The starting design is an antibody Fv modelled against the archaeal hydrogenase maturation factor HypA. Its heavy chain lies across helical surface and a neighboring loop of the target, while its light chain reaches toward the target's N-terminus.

Target sequence: MVHEWALAESIVKTVLDIAKERKIKSVLSVEIAIGQLQQIELDILKDALNELKRGTLLEKAKFIFVEEEAEFQCRNCNNIWKFSDVKKDLKADEAEAIHFIPELAHVFIKCPRCGSPDFIVLKGRGIRISAIRGVTNGSPSFDNS

Starting design: VH: QVQLQESGPGLVKPSETLSLTCTVSGFSLDVYSYHWVRQAPGKGLEWLGVIFYDGRTHYNTPFTSRLTISVDTSKNQFSLKLSSVTAADTAVYYCARLDLSSFAHWGQGTLVTVSS VL: EIVLTQSPDFQSVTPKEKVTITCRASQSVRYNLHWYQQKPDQSPKLLIKHASLLESGIPSRFSGSGSGTDFTLTINSLEAEDAATYYCQQSSGYPYTFGQGTKLEIK

Predicted starting complex, target first:
């Protein structure tokens, strides 16, 4: 609850600041990239964003959410792989467990090249604004002297 | 560092129009919504109305026939006009900016007394 | 119109004690409930937003909780400077409304 609302506030403020700086008159959409391993209540985040945009330049904007796939690097052999490269080797309940408790990745996932369970997460954590799409009225500035 | 400041006459005669201006500094008017709130002496806060980033307005029901909120973007100001005032309209009038559904920025308030 | 009813209207409290103020909405406002502090001759000051988020610069002794129709503002260890009137306000729908206020005094 508190985490998702604080994050939504940060997102909306950031988009509004960018829109002001770039003189966007109508924001059409905001794309938010969510890491595959990021623990978040997405429905709560969506509700917060829709509430916080009311009465602002973002009021009519659509929020689009995209997943950023997790990537890992083996500490033993330096192999880099994606979650999709090993997902077929997980039981359905293990894949679901990682979705809800991302720290369990280190319990169920091994390097597909050497079998080591010792790896780092390169991508798939965090939430970021990946795109803002809007319309400017684009009118040339007149000399105000 | 948004700052809001109310200005206008402190005394208005009954049946006349109360007119106030809120000057906004540190941020433009065309991103957020701006509101008027009043407080009668010794009483609670009463929301009067809003002007949105795009110039649309919405007024509290008792005021729909008497209240006009308008904006002058060239001066970064918005204003309130309340017609046909009575002693019941004596209050401190605040302008405020709505920051993401809450009023984080308020003017200092200005007392308007309605008296003959 | 969404009516907000605060309780109590008035409370006289010894310093360092815990203070609880409630706000009840006549219909669900979900998390769109905010708390303000107002001292004499001052503008309202935002304390808590979205039921439970502490505004920047507000002391951590203030906290908020609740959702839907029932909300609580808590001051965990009252200080003399906390003597003020407290208001809840909903932003769920127009018209925006405030509670009637709770005046807090120090014994």
């Amino acid at each position: 609850m508190v985490h998702e609302w604080a994050l939504a506030e940060s997102i909306v403020k950031t988009v509004l600041d960018i829109a002001k700086e770039r003189k966007i008159k109508s924001v059409l959409s905001v794309e938010i990239a969510i890491g595959q391993l990021q623990q978040i209540e997405l429905d709560i985040l969506k509700d917060a964003l829709n509430e916080l945009k009311r009465g602002t330049l973002l009021e009519k904007a659509k929020f689009i959410f995209v997943e950023e796939e997790a990537e890992f690097q083996c500490r033993n052999c330096n192999n880099i792989w994606k979650f999709s490269d090993v997902k077929k080797d997980l039981k359905a309940d293990e894949a679901e467990a990682i979705h809800f408790i991302p720290e369990l990745a280190h319990v169920f996932i091994k390097c597909p090249r050497c079998g080591s369970p010792d790896f780092i997460v390169l991508k798939g954590r965090g939430i970021r604004i990946s795109a803002i799409r809007g319309v400017t009225n684009g009118s040339p500035s007149f000399d105000n002297s | 560092q948004v700052q809001l400041q109310e200005s206008g006459p402190g005394l208005v005669k009954p049946s006349e129009t109360l007119s106030l201006t809120c000057t906004v500094s540190g941020f433009s008017l065309d991103v957020y919504s701006y509101h008027w709130v009043r407080q009668a002496p010794g009483k609670g806060l009463e929301w009067l109305g809003v002007i949105f980033y795009d110039g649309r307005t919405h007024y509290n029901t008792p005021f729909t026939s008497r209240l006009t909120i308008s904006v002058d973007t060239s001066k970064n100001q918005f204003s309130l006009k309340l017609s046909s005032v009575t002693a019941a309209d004596t209050a401190v009038y605040y302008c405020a900016r709505l920051d993401l559904s809450s009023f984080a920025h308020w003017g200092q308030g200005t007392l308007v007394t309605v008296s003959s | 119109e969404i009516v907000l009813t605060q309780s109590p209207d008035f409370q006289s409290v010894t310093p360092k004690e815990k203070v609880t103020i409630t706000c009840r909405a006549s219909q669900s406002v979900r998390y769109n409930l905010h708390w303000y502090q107002q001292k004499p001759d001052q503008s309202p000051k935002l304390l808590i937003k979205h039921a439970s988020l502490l505004e920047s610069g507000i002391p951590s002794r203030f906290s908020g909780s609740g959702s839907g129709t029932d909300f609580t503002l808590t001051i965990n260890s009252l200080e003399a400077e906390d003597a003020a009137t407290y208001y809840c306000q909903q932003s769920s729908g127009y018209p925006y409304t405030f509670g009637q206020g709770t005046k807090l005094e120090i014994k």

Residues are numbered sequentially along each chain, not by an antibody scheme. All structures and binding outcomes here are predictions, with no measured affinities behind them. Each mutant is built from and compared with the reference, the best design so far.

## Heavy 53 and light 31

Q: Heavy Tyr53 rests on target Gly55, Thr56 and Leu57, and light Tyr31 on target Met1 and Trp5. What happens with heavy Tyr53 to Phe and light Tyr31 to Arg?

A: Predicted binding is weaker, so the starting design remains the reference. The mutant cannot be placed reliably on the target, leaving no contacts to explain the loss.

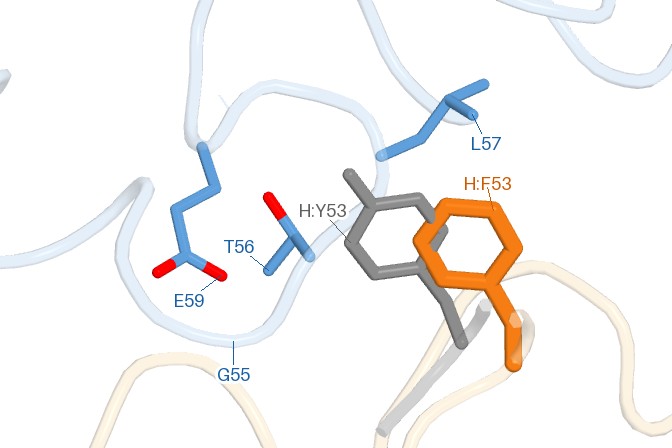
Heavy Tyr53 to Phe, with the old side chain gray, the new one orange, and target Gly55, Thr56, Leu57 and Glu59 blue. These views use one predicted model apiece and draw its polar contacts as dashes; the text counts only contacts that most of the models share.

## Heavy 32 and light 93

Q: Heavy Tyr32 leans on target Leu16, while light Gly93 has no consistent partner. How do heavy Tyr32 to Pro and light Gly93 to Pro fare?

A: The mutant ranks far lower and is dropped. Its placement is uncertain, but proline restricts the backbone and could distort either binding loop.

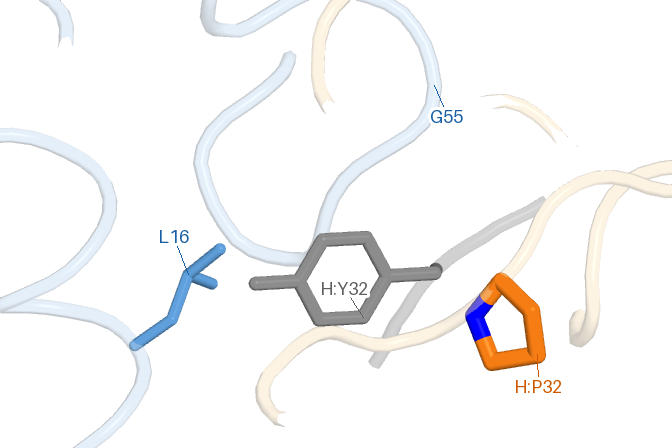
Heavy Tyr32 to Pro, beside target Leu16 and Gly55.

## Heavy 53

Q: What about heavy Tyr53 to Phe alone, where the ring meets target Gly55, Thr56 and Leu57?

A: This is computed to be highly unfavorable, and the tyrosine stays. No dependable binding arrangement emerges. Only a hydroxyl is removed, so that group appears important, although the starting contacts do not show why.

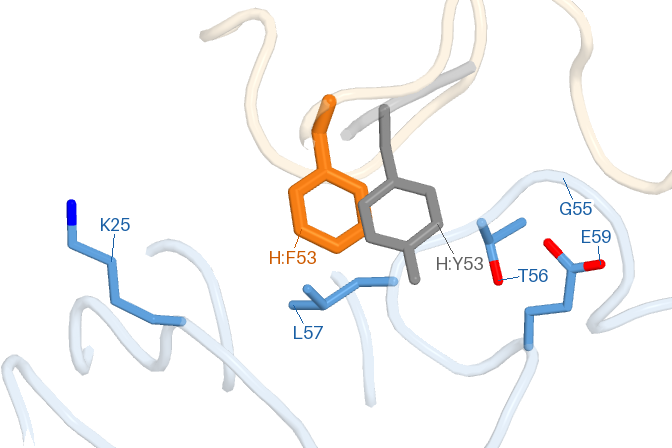
Heavy Tyr53 to Phe, with target Lys25, Gly55, Thr56, Leu57 and Glu59.

## Heavy 101

Q: Heavy Ser101 only grazes target Glu51 and Leu52. What does heavy Ser101 to Leu do?

A: It is predicted to stabilize the complex and joins the reference. The leucine lies against target Glu51 and Arg54, probably covering the carbon-rich parts of their side chains better than the short serine can.

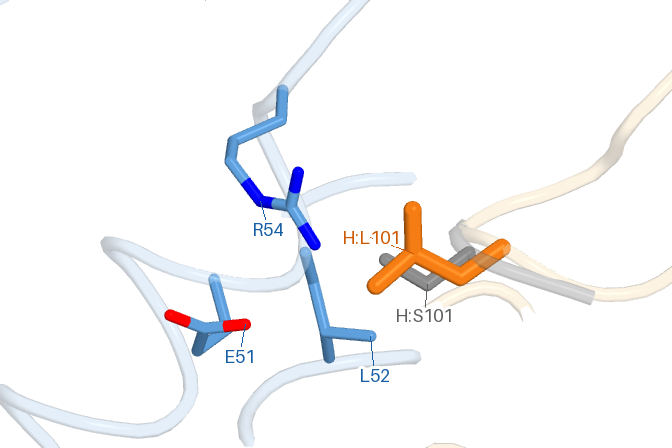
Heavy Ser101 to Leu, near target Glu51, Leu52 and Arg54.

## Light 30 and 53

Q: Light Arg30 forms salt bridges with target Asp47 and Glu51, and light Leu53 touches target Val2, Trp5 and Ala6. What follows from light Arg30 to Ser with light Leu53 to Met?

A: Predicted binding is stronger, and both substitutions carry forward. The serine makes no lasting contact, and the methionine retains only target Trp5 and Ala6. These lost contacts do not explain the gain, and neither substitution can be credited alone.

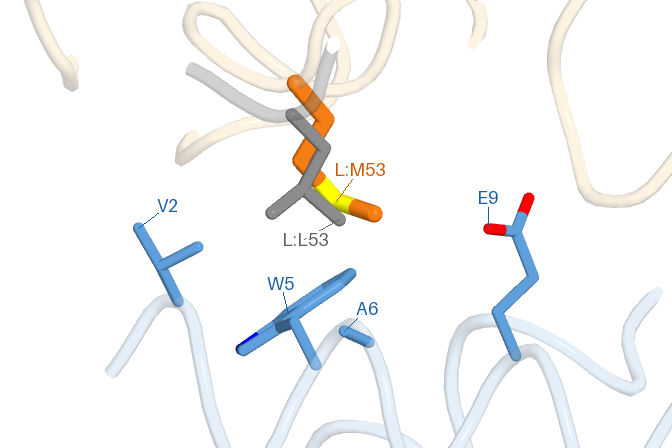
Light Leu53 to Met, with target Val2, Trp5, Ala6 and Glu9.

## Light 32 and 92

Q: Light Asn32 hydrogen-bonds to target Glu51, and light Ser92 brushes target Arg54. How does light Asn32 to Arg with light Ser92 to Val compare?

A: The pair is expected to hurt badly and is discarded. The bound arrangement is unresolved. Arginine might complement the glutamate's charge, but it may be too long for the space asparagine occupies, and the valine could also contribute.

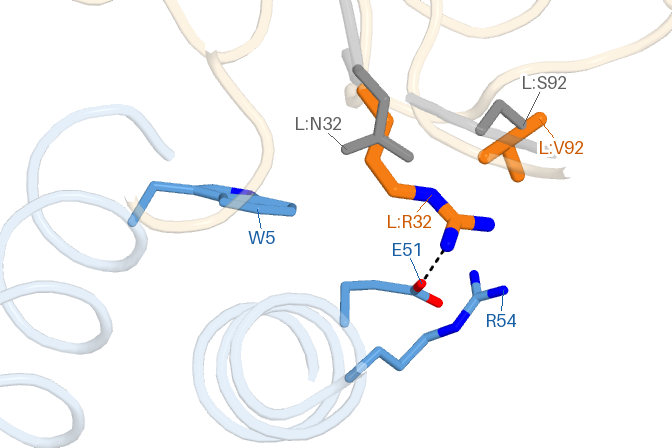
Light Asn32 to Arg and light Ser92 to Val, with target Trp5, Glu51 and Arg54.

## Heavy 27 and 52

Q: Heavy Phe27 sits against target Lys20, and heavy Phe52 against target Gly55. What comes of heavy Phe27 to Asp and heavy Phe52 to Asn?

A: This mutant ranks higher and becomes the reference. The aspartate forms a salt bridge with target Lys20, and the asparagine hydrogen-bonds to target Glu59. Nearby, heavy Ser33 gains a backbone hydrogen bond with target Gly55, and heavy Tyr53 shifts from that glycine to target Glu59. Heavy Arg56 loses its salt bridge to the same glutamate and sits near target Lys60, a like charge. Polar partners seem to suit this patch overall, though the two substitutions' contributions cannot be separated.

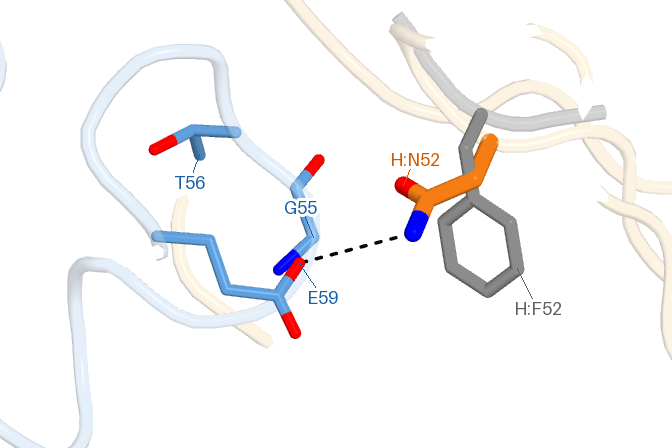
Heavy Phe52 to Asn, beside target Gly55, Thr56 and Glu59.

## Heavy 31 and light 96

Q: Heavy Val31 touches target Leu16 and Lys20 and shares a backbone hydrogen bond with target Leu57, while light Tyr96 just reaches target Arg54. What about heavy Val31 to Ser with light Tyr96 to Trp?

A: Together they are predicted to destabilize the complex, and neither is kept. The serine preserves the backbone bond but loses the side-chain packing, and the tryptophan finds no stable partner. Lost nonpolar contact is a plausible cause.

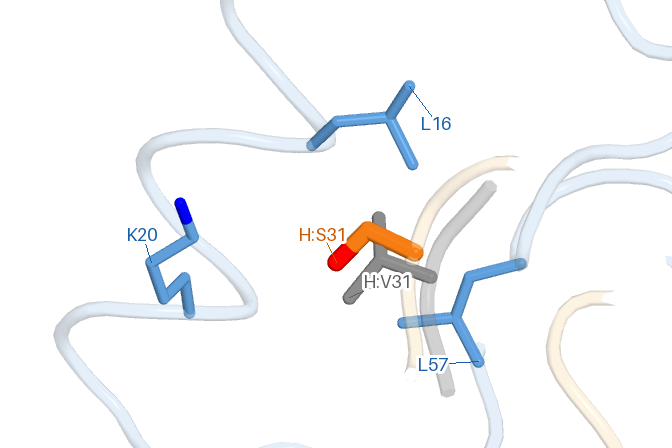
Heavy Val31 to Ser, with target Leu16, Lys20 and Leu57.

## Heavy 101 and light 91

Q: Heavy Leu101 now contacts target Glu51, Leu52 and Arg54, and the backbone of light Ser91 hydrogen-bonds to that arginine. How do heavy Leu101 to Glu and light Ser91 to Asp fare?

A: Predicted binding is much weaker, so the reference stands. The new glutamate lies against target Glu51, where like charges probably repel. The bond from light position 91 also disappears, and light Tyr31 loses target Trp5.

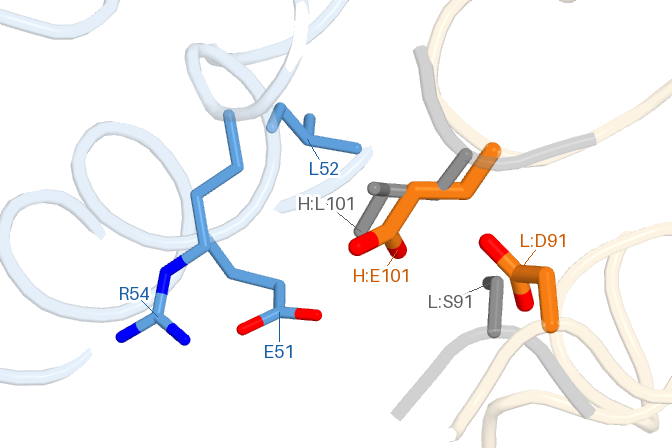
Heavy Leu101 to Glu and light Ser91 to Asp, near target Glu51, Leu52 and Arg54.

## Heavy 28 and 100

Q: Heavy Ser28 has no regular target contact, whereas heavy Leu100 nestles among target Glu9, Val12, Lys13 and Leu52. What is the effect of heavy Ser28 to Ala with heavy Leu100 to Ile?

A: The mutant ranks about level with the reference, which is retained. The alanine stays out of contact, and the isoleucine meets the same four residues, suggesting that this site accepts another aliphatic side chain of equal size.

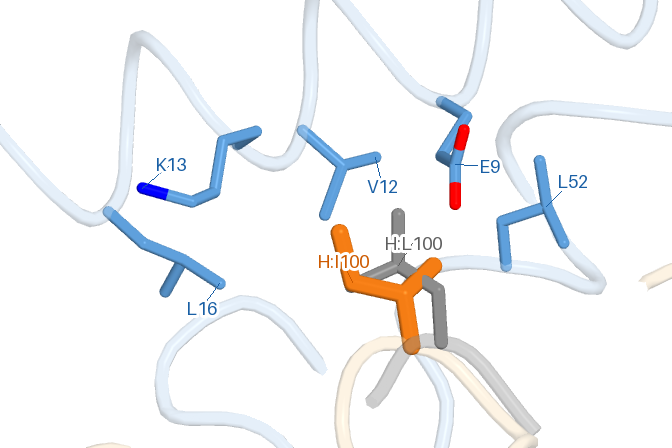
Heavy Leu100 to Ile, among target Glu9, Val12, Lys13, Leu16 and Leu52.

## Heavy 100 and light 31

Q: With heavy Leu100 in that same site and light Tyr31 on target Met1 and Trp5, what do heavy Leu100 to Trp and light Tyr31 to Lys do?

A: They are computed to be very unfavorable and are set aside. The tryptophan keeps the leucine's contacts and adds target Leu16, but the lysine only skims target Met1. Heavy Asn52 also loses its hydrogen bond. Crowding by the larger ring, lost aromatic packing against target Trp5, or both may be responsible.

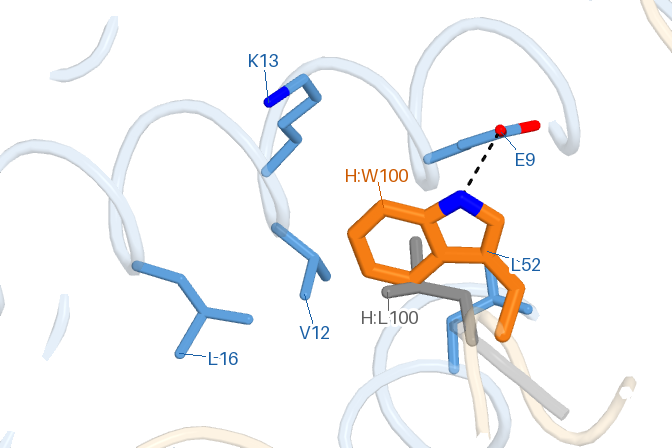
Heavy Leu100 to Trp, among target Glu9, Val12, Lys13, Leu16 and Leu52.

## Heavy 101 again

Q: Heavy Leu101 lies on target Glu51, Leu52 and Arg54. How does heavy Leu101 to Gln compare?

A: Predicted binding is essentially unchanged, and leucine stays. The glutamine rests against target Arg54 and hydrogen-bonds to its side chain and backbone. These bonds may offset the lost packing, so a sufficiently long, uncharged residue seems adequate here.

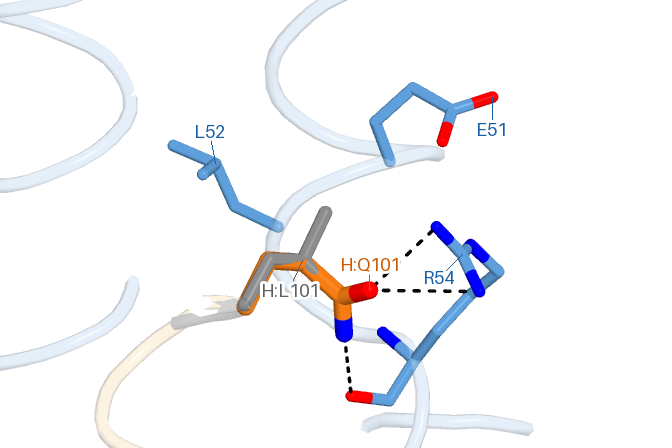
Heavy Leu101 to Gln, with target Glu51, Leu52 and Arg54.

## Heavy 32 and 52

Q: Heavy Tyr32 touches target Leu16 and Thr56, and heavy Asn52 hydrogen-bonds to target Glu59. What happens with heavy Tyr32 to Arg and heavy Asn52 to Pro?

A: The combination is expected to hurt and is not adopted. The arginine keeps target Leu16 but loses Thr56, while the proline has no persistent contact. Reduced packing and the missing hydrogen bond could each contribute.

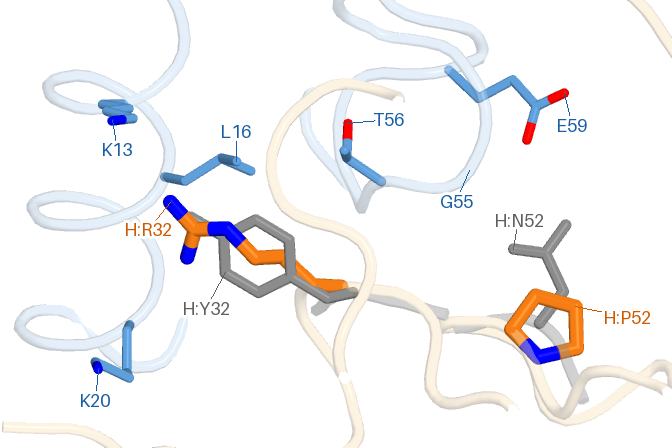
Heavy Tyr32 to Arg and heavy Asn52 to Pro, with target residues including Leu16, Gly55, Thr56 and Glu59.

## Heavy 52 and light 49

Q: Heavy Asn52 bonds to target Glu59, and light Lys49, in the framework, forms a salt bridge with target Glu9 close to target Lys13. What about heavy Asn52 to Tyr with light Lys49 to Tyr?

A: A large destabilization of the complex is predicted, and the reference holds. Heavy Tyr52 trades the hydrogen bond for contact with target Gly55. Light Tyr49 touches and hydrogen-bonds to target Glu9 but lacks a charge. Removing the lysine-lysine clash apparently does not repay these losses.

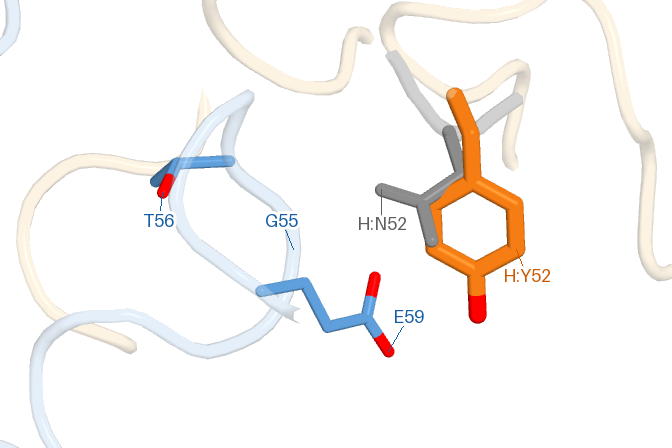
Heavy Asn52 to Tyr, beside target Gly55, Thr56 and Glu59.

## Heavy 32 and light 49

Q: Heavy Tyr32 covers target Leu16 and Thr56, and light Lys49 pairs with target Glu9. How do heavy Tyr32 to Ala and light Lys49 to Tyr fare?

A: The mutant ranks far lower and is left behind. It has no trustworthy placement, but alanine is probably too small to replace the ring. Both mutants carrying light Tyr49 fall sharply, which hints that the salt bridge matters without isolating it.

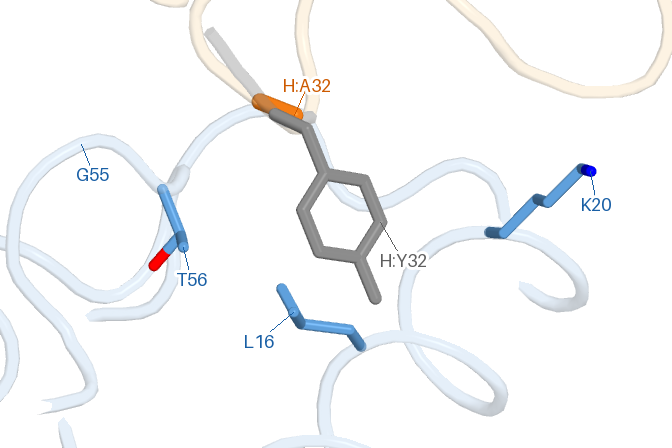
Heavy Tyr32 to Ala, with target Leu16, Lys20, Gly55 and Thr56.

## What the predictions favor

The best design combines heavy Phe27 to Asp, Phe52 to Asn and Ser101 to Leu with light Arg30 to Ser and Leu53 to Met. Its modelled interface is confident, and its predicted binding is far stronger than the starting design's.

Final design: VH: QVQLQESGPGLVKPSETLSLTCTVSGDSLDVYSYHWVRQAPGKGLEWLGVINYDGRTHYNTPFTSRLTISVDTSKNQFSLKLSSVTAADTAVYYCARLDLLSFAHWGQGTLVTVSS VL: EIVLTQSPDFQSVTPKEKVTITCRASQSVSYNLHWYQQKPDQSPKLLIKHASMLESGIPSRFSGSGSGTDFTLTINSLEAEDAATYYCQQSSGYPYTFGQGTKLEIK

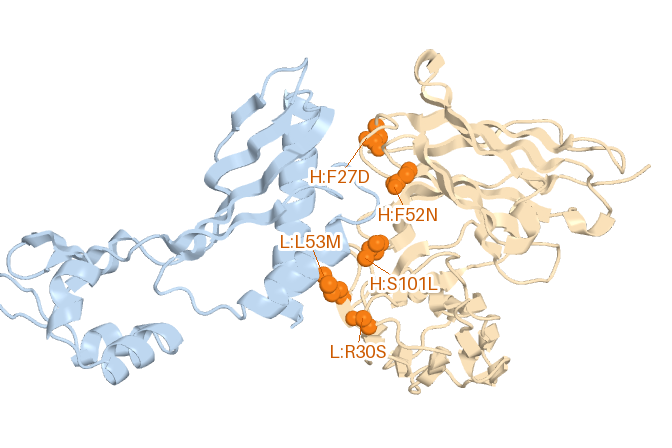
The whole final complex, with the target pale blue, the binder pale orange and side chains that differ from the start as orange spheres.

On the heavy chain, the predictions favor leucine or isoleucine at 100, against target Val12 and Leu52, and leucine or glutamine at 101, against target Arg54. Heavy Val31 and Tyr32 cover target Leu16, heavy Tyr53 lies along the target loop, and heavy Asp27 and Asn52 partner target Lys20 and Glu59. On the light chain, Tyr31, His50 and Met53 surround target Trp5, while light Lys49, Asn32 and the Ser91 backbone engage target Glu9, Glu51 and Arg54, respectively.

The clearest evidence, from single substitutions, favors keeping the hydroxyl of heavy Tyr53 and an uncharged residue longer than serine at heavy 101. Paired substitutions argue more tentatively against acids near target Glu51, prolines in the binding loops, bulky rings at heavy 52 or 100, positive charges at light 31 or 32, and giving up light Lys49 or the packing of heavy Val31 and Tyr32.